The target was a DUF2187 domain-containing protein from Vagococcus, possibly one domain of a longer chain: MLMMSNIEIGQVVEFKSDMLSCPAMGIVEKLYDNSCIVSVKEFHPEDDNKIHELISRIVVRYRDIQVQSSEVAVVA

The starting binder was a nanobody, numbered sequentially along its chain: EVQLQASGGGLVQAGGSLRLSCAASRSISSLVGMGWYRQAPGKQRELVASILLSGRILYPDSVKGRFAISRDNAENTVYLQMNSLKPEDTAVYYCNTFDRRGNYFWGQGTQVTVSS

Folding the sequences together gives this model.
């Protein structure tokens, strides 16, 4: 049973949030016990005003992370 | 480093179709945020289509049902099929991706012009 989801800083995640109308995608910036801060990179235009209000940073509960990338390409 | 090359633009009559291609210099299975944006003169760049990690696709209402994004990991290419084109779809179309540091990478744009 996966108990922690193994979320790491720098990992790309697809997530839902009660603050957004649609799923979004971004990069994990900081970890807390039950949530993380995600720097939002892709989002539906319906959420544009909310993303601007949040300065592209949103708190996401680990349980709301729907998909996480095991790999992220890093441009040197 | 990631190099993106967008192609497939051109002049087309309203109601027509075009297929744009965006080739990446490295495997797109390890990239995130592969998507298409467009910018008309005097307008802000706007999302046209994005493929999320799950395969879920985001389309704004203005193109939903007319445009389809897909990717071919074996060819490191993302496509945008544009059907039922309208003059308001006239714009320079860009593809992009981003890395885990949050840096965006943009391809050169390809002009799409839809005549009435």
């Amino acid at each position: 049973m996966l108990m922690m989801s193994n979320i790491e800083i720098g990992q790309v995640v697809e997530f839902k949030s009660d603050m957004l109308s649609c799923p979004a995608m971004g990069i994990v910036e900081k970890l807390y016990d039950n949530s993380c801060i995600v720097s939002v990179k892709e989002f539906h235009p319906e959420d544009d005003n909310k993303i601007h209000e949040l300065i592209s940073r949103i708190v996401v509960r680990y349980r709301d992370i729907q998909v996480q990338s095991s790999e992220v390409a890093v441009v040197a | 480093e990631v190099q993106l090359q967008a192609s497939g633009g051109g002049l087309v009559q309203a109601g027509g179709s075009l297929r744009l291609s965006c080739a990446a210099s490295r495997s797109i299975s390890s990239l995130v945020g592969m998507g298409w944006y467009r910018q008309a003169p005097g307008k802000q760049r706007e999302l046209v289509a994005s493929i999320l990690l799950s395969g879920r696709i985001l389309y704004p209402d203005s193109v939903k049902g007319r445009f389809a994004i897909s990717r071919d990991n074996a060819e490191n290419t993302v496509y945008l099929q544009m059907n039922s084109l309208k003059p308001e779809d006239t714009a320079v179309y860009y593809c992009n991706t981003f890395d885990r540091r949050g840096n965006y990478f943009w391809g050169q744009g390809t002009q799409v012009t839809v005549s009435s």

Its CDR2 loop lay across target V12, E14, P23 and M25, while CDR3 reached target I27, K41 and the valines near the C terminus. Framework Y37 hydrogen-bonded to target E42, and framework L47 rested on target P45. All structures and binding effects described here were predicted by computation, with no experimental measurement. Each variant was built on, and compared with, the best design so far, called the baseline.

The first variant, G33->S, altered a CDR1 glycine that only grazed target M25. The edit was predicted to be neutral and was not kept. Serine packed on target M25 and binder F98 reached target V12, but binder L53 and G102 lost contacts, which may have cancelled the gain.

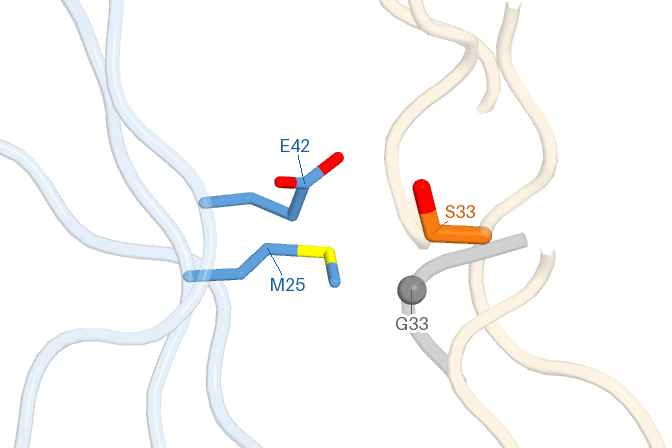
G33->S beside target M25 and E42, with the old side chain gray, the new one orange and target residues blue. These views use one predicted model apiece and draw its polar contacts as dashes; the text goes by what most predictions agree on, which may be fewer bonds.

L53->V shortened a CDR2 leucine that packed against target V12, V13, M25, V67 and Q68 and whose backbone hydrogen-bonded to target E14. It was predicted to be strongly deleterious. The complex could not be modelled reliably. Valine is also hydrophobic, so leucine's reach and shape probably mattered in this patch.

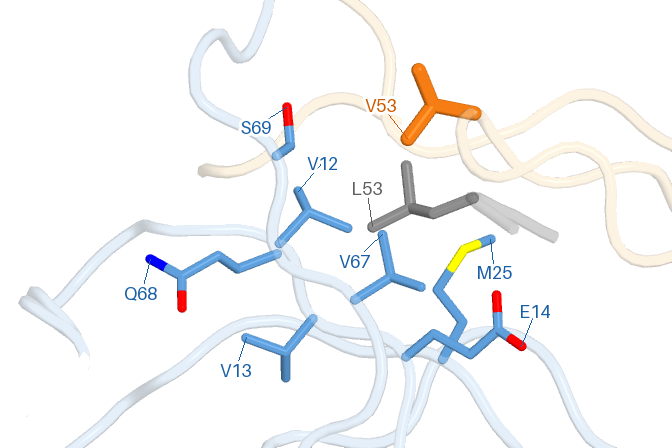
L53->V, overlaid on the baseline pose, among target V12, V13, M25 and V67.

In L53->D/D99->W/R100->E, the same leucine changed along with two CDR3 residues: D99, which brushed target I27, V72 and A73, and R100, which lay on target V72 and V74. The predicted effect was severely deleterious, and the binding geometry was uncertain. A carboxylate among nonpolar side chains is costly, although the other edits may have contributed.

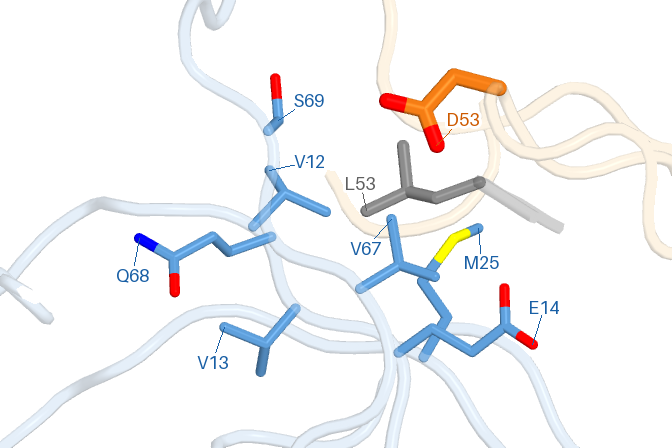
L53->D, placed on the baseline pose, near target V12, E14, M25 and V67.

L31->M/N96->A/F105->L involved peripheral residues. L31 skimmed target A73, N96 skimmed target E42, and F105 made no lasting contact. The combination was predicted to be deleterious. No dependable pose emerged, and the sparse original contacts did not explain why.

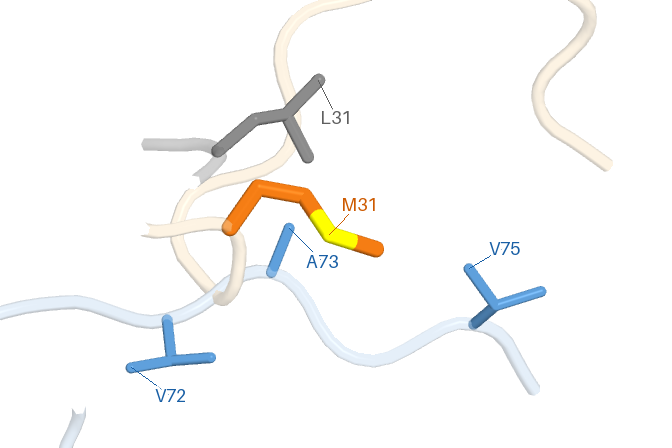
L31->M, overlaid on the baseline pose, beside target V72, A73 and V75.

L52->N/F98->V/R100->N replaced the CDR2 leucine on target E14, P23 and M25, the CDR3 phenylalanine on target M25, I27 and K41, and the arginine on the target's terminal valines. This was predicted to be highly deleterious, leaving the binder without a clear placement. Losing nonpolar surface on both sides of target M25 was a plausible cause.

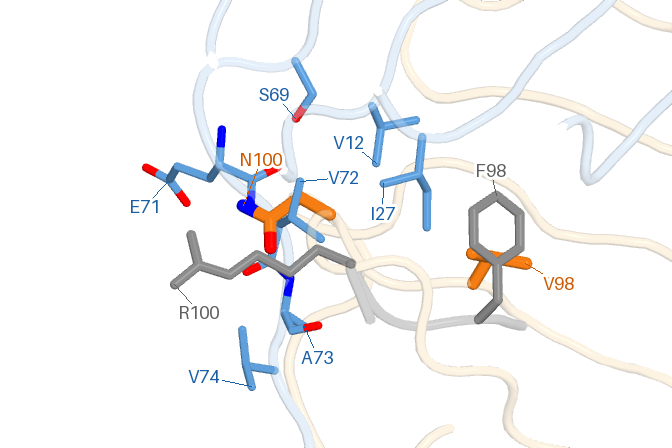
F98->V and R100->N, placed on the baseline pose, near target V12, I27, V72 and V74.

L52->Y/R56->M changed that leucine together with R56, which formed a salt bridge with target E14 and packed on target P23. The pair proved strongly deleterious in the prediction. With no reliable structure, a poorly accommodated tyrosine hydroxyl could not be distinguished from an unsuitable methionine.

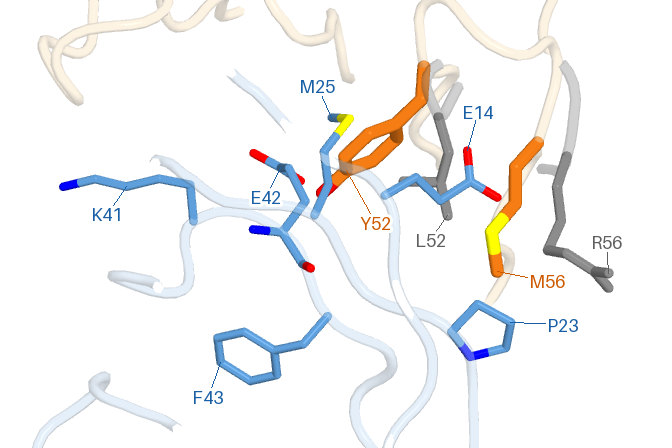
L52->Y and R56->M, overlaid on the baseline pose, near target E14, P23 and M25.

R56->T/I57->T also removed the salt-bridging arginine, along with an isoleucine that had no steady target contact. The variant was predicted to be beneficial and became the baseline. T56 only brushed target E14, T57 stayed clear, and binder L58 gained packing on target H44. The salt bridge thus appeared dispensable. Threonine suits β-strands and may have helped CDR2 settle, but neither edit was tested alone.

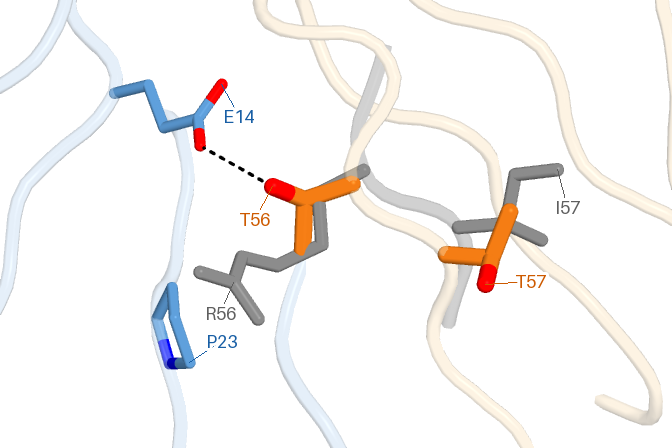
R56->T and I57->T beside target E14 and P23.

S50->Y/L53->E/R101->L altered a serine hydrogen-bonded to target E42, the leucine in the target V12 patch, and an arginine that grazed target I27. A large deleterious effect was predicted, and the pose was unresolved. Tyrosine may have crowded the serine's site, while glutamate would have brought negative charge close to target E14.

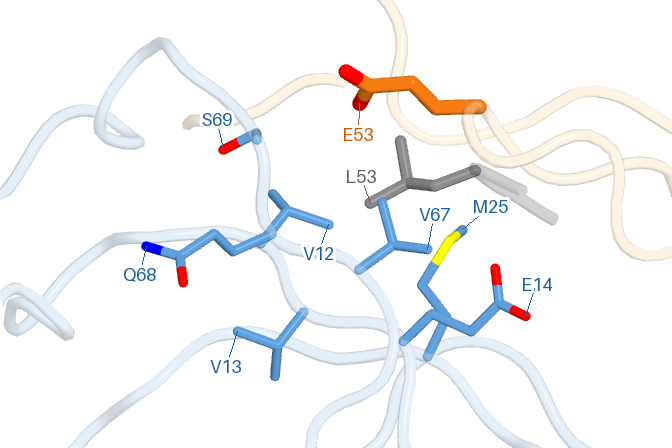
L53->E, placed on the baseline pose, among target V12, E14, M25 and V67.

L52->R/L53->V/S54->R rewrote both leucines over target M25 and the serine that held target E14 through two hydrogen bonds. It was predicted to be strongly deleterious, with no trustworthy complex. The valine edit might have sufficed, and any attraction between the arginines and the target's glutamates evidently did not compensate.

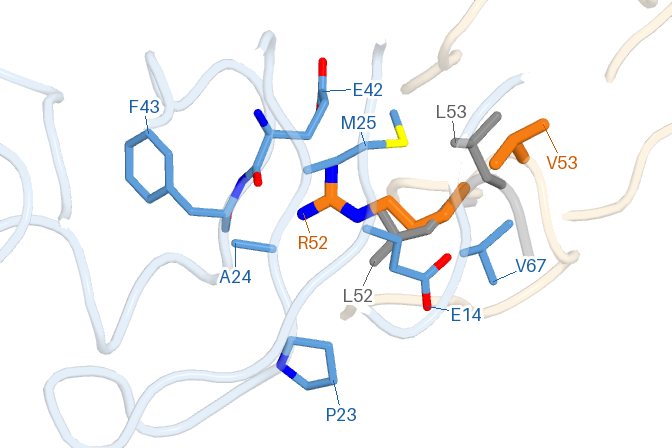
L52->R and L53->V, overlaid on the baseline pose, near target E14, P23, M25 and V67.

In L53->F/L58->N/R100->N, the residues replaced were the leucine on target V12 and M25, the leucine on target F43 and H44, and an arginine now only loosely touching the target. The prediction was again severely deleterious, and the docking was ambiguous. The ring may have fitted poorly at position 53, or asparagine may have weakened packing at position 58.

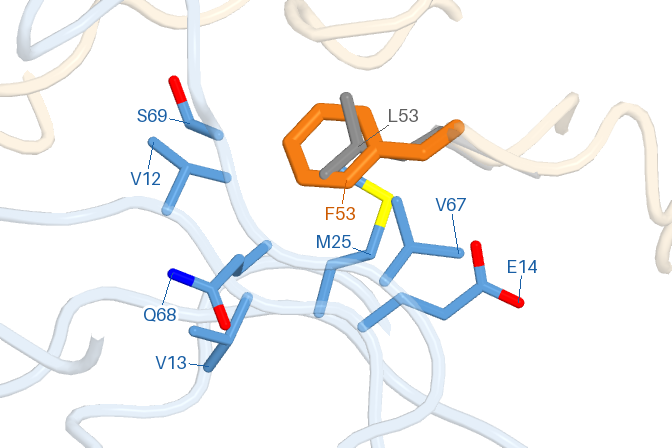
L53->F among target V12, V13, M25 and V67.

V32->M/R100->A lengthened a CDR1 valine resting on target V12 and trimmed the arginine that brushed target I27 and E71 to A73. The pair was predicted to be neutral and was set aside. Methionine still packed only on target V12, alanine made glancing contacts, and binder L53 lost target V13. The long arginine side chain seemed to contribute little.

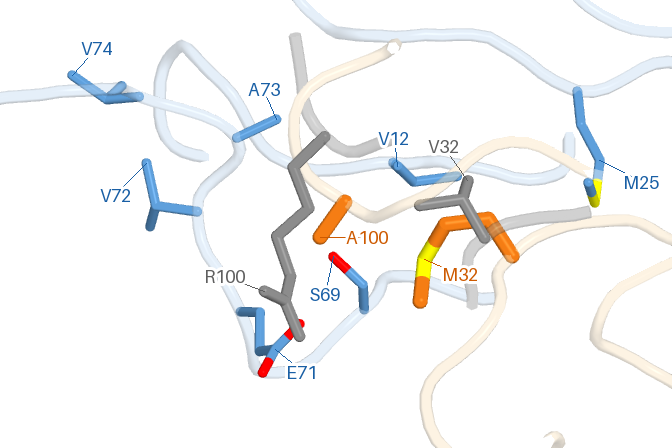
V32->M and R100->A near target V12, M25, E71 and V72.

V32->M/L52->F paired the same CDR1 edit with a change to the leucine on target E14, P23 and M25. This variant, predicted to be beneficial, became the baseline. M32 now spanned target V12, M25 and S69, and F52 covered target E14, A24, M25 and E42. Binder T56 packed on target P23, binder Y104 hydrogen-bonded to target E42, and the backbone at binder position 100 bonded to target S69. Binder S50 lost its hydrogen bond, and binder L53 withdrew from target V12 and V13. The two larger side chains probably enclosed target M25 more fully.

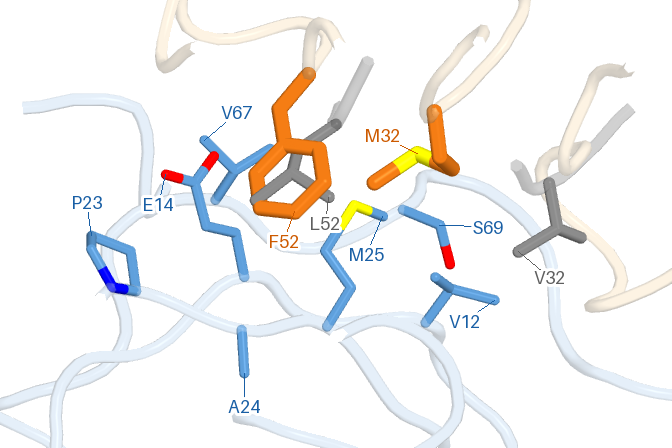
V32->M and L52->F around target V12, E14, A24, M25 and S69.

S54->H/F98->R replaced the serine bonded to target E14 and the phenylalanine packed on target V12, M25 and K41. The modelled outcome was strongly deleterious, and no convincing pose was found. Arginine would have placed positive charge beside target K41 and a nonpolar patch, and histidine may have been too bulky to preserve the serine's bond.

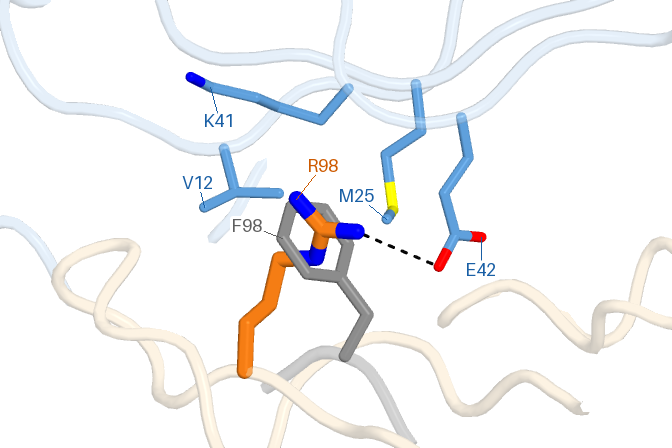
F98->R near target V12, M25, K41 and E42.

F52->L/R101->Y removed the ring lying on target E14, A24, M25 and E42, plus an arginine that by then packed on target V72 and formed a salt bridge with target E71. It was predicted to be deleterious. L52 returned to target E14, P23 and M25, and Y101 barely reached target I27. Binder L53 regained contacts, but binder M32 lost target M25 and S69, suggesting that its wider reach relied on the ring.

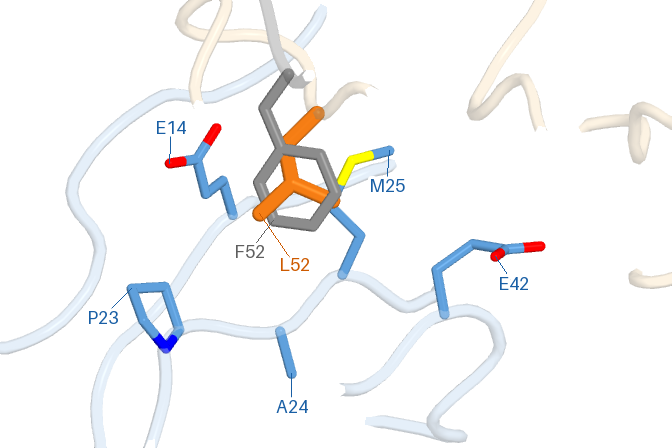
F52->L beside target E14, P23, A24, M25 and E42.

G33->S was then tried on this baseline, where the glycine had no consistent target contact. Here the edit was predicted to be beneficial, and it was carried forward. Serine only grazed target M25 and E42, and binder Y37 lost its bond to target E42, so the contacts offered little explanation. Serine may have stiffened CDR1 in a way that helped only in the altered surroundings.

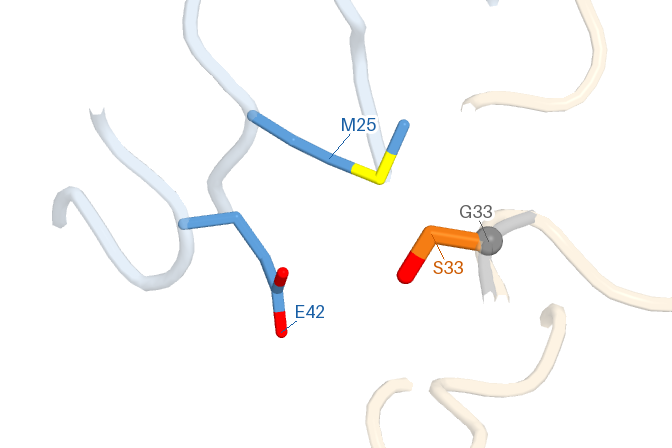
G33->S near target M25 and E42.

F98->L/R100->A/Y104->T reduced three CDR3 side chains. F98 had packed on target V12, M25, I27 and K41, R100 on target S69 and E71, and Y104 had hydrogen-bonded to target K41 and E42. The set was predicted to be beneficial and became the baseline. L98 retained target M25 and K41, A100 kept the backbone bond to target S69 and packing on target E71, and T104 barely met target K41. Binder S33 gained a hydrogen bond to target E42, and binder F52 added target P23. A slimmer CDR3 may have let the other loops seat better, though no single edit could be credited.

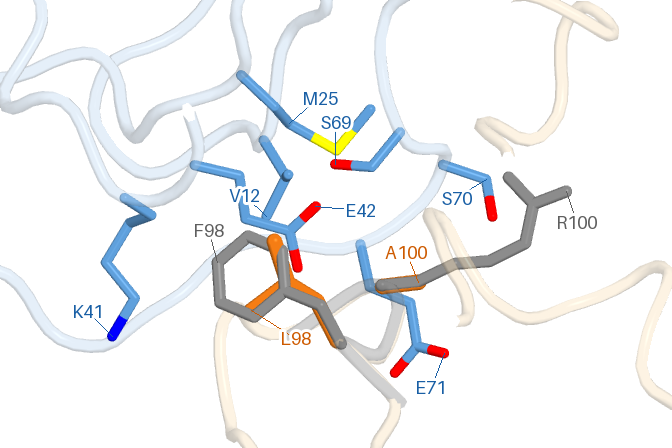
F98->L and R100->A near target M25, K41, S69 and E71.

F52->L, on its own, replaced a ring that now covered target E14, P23, A24, M25 and E42. The predicted effect was strongly deleterious. Leucine missed target A24 and E42, and binder A100 lost its bond to target S69. Small gains at binder L53 and S54 apparently could not make up for the ring's breadth.

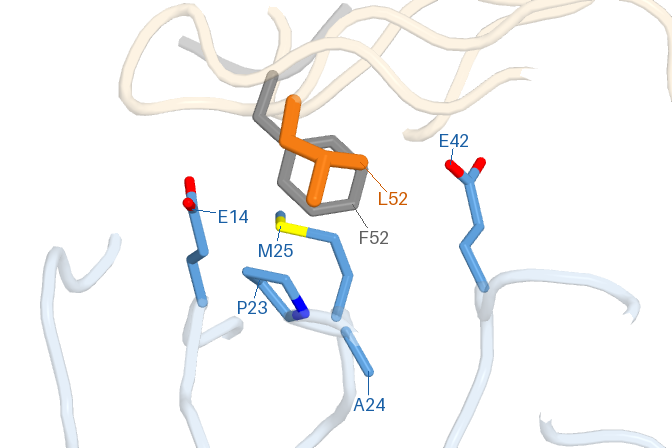
F52->L against target E14, P23, A24, M25 and E42.

F52->M put a flexible side chain on the same patch. It was predicted to be deleterious, though less so than leucine. Methionine held target E14, A24 and M25 but missed target P23 and E42, while binder L98 picked up target V12. It probably imitated the flat ring only in part.

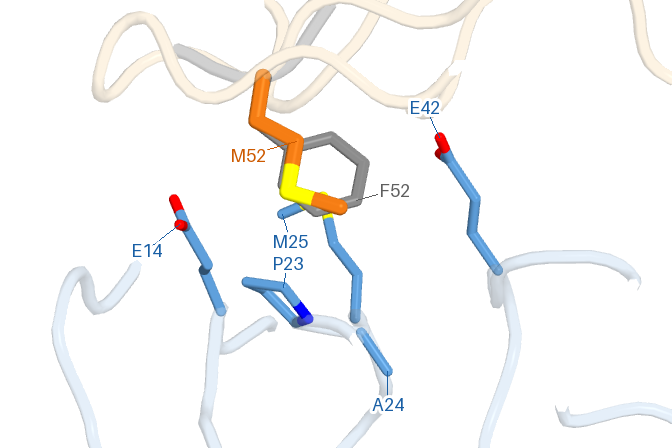
F52->M against target E14, P23, A24, M25 and E42.

The best design overall carried V32->M/G33->S/L52->F/R56->T/I57->T/F98->L/R100->A/Y104->T. It was predicted to bind far better than the start, with a confidently modelled interface: EVQLQASGGGLVQAGGSLRLSCAASRSISSLMSMGWYRQAPGKQRELVASIFLSGTTLYPDSVKGRFAISRDNAENTVYLQMNSLKPEDTAVYYCNTLDARGNTFWGQGTQVTVSS

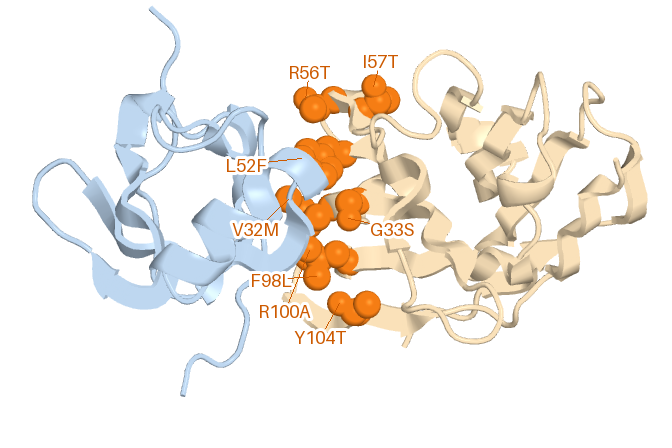
The final complex, with the target pale blue, the binder pale orange and side chains that differ from the start as orange spheres.

The predictions favored a nonpolar enclosure of target M25, built from binder M32, F52 and L98. Phenylalanine at position 52 had the most direct support, since both leucine and methionine fared worse there. Around this core, small hydroxyl side chains suited the target's glutamates: binder S33 and S50 bonded to target E42, and binder S54 and T56 to target E14. Binder L47, L58 and Y59 held the target H44–P45 edge, while binder A100 and R101 met target S69 and E71.

The predictions also favored keeping binder L53, although it was not among the final design's main contacts, because every variant that replaced it fared much worse. Polar or charged residues at binder positions 52, 53 and 98 and bulky ones at 50 and 54 were disfavored, though only ever in combination with other edits. Arginine was unnecessary at binder positions 56 and 100, and close-fitting shape appeared to count for more than added charge.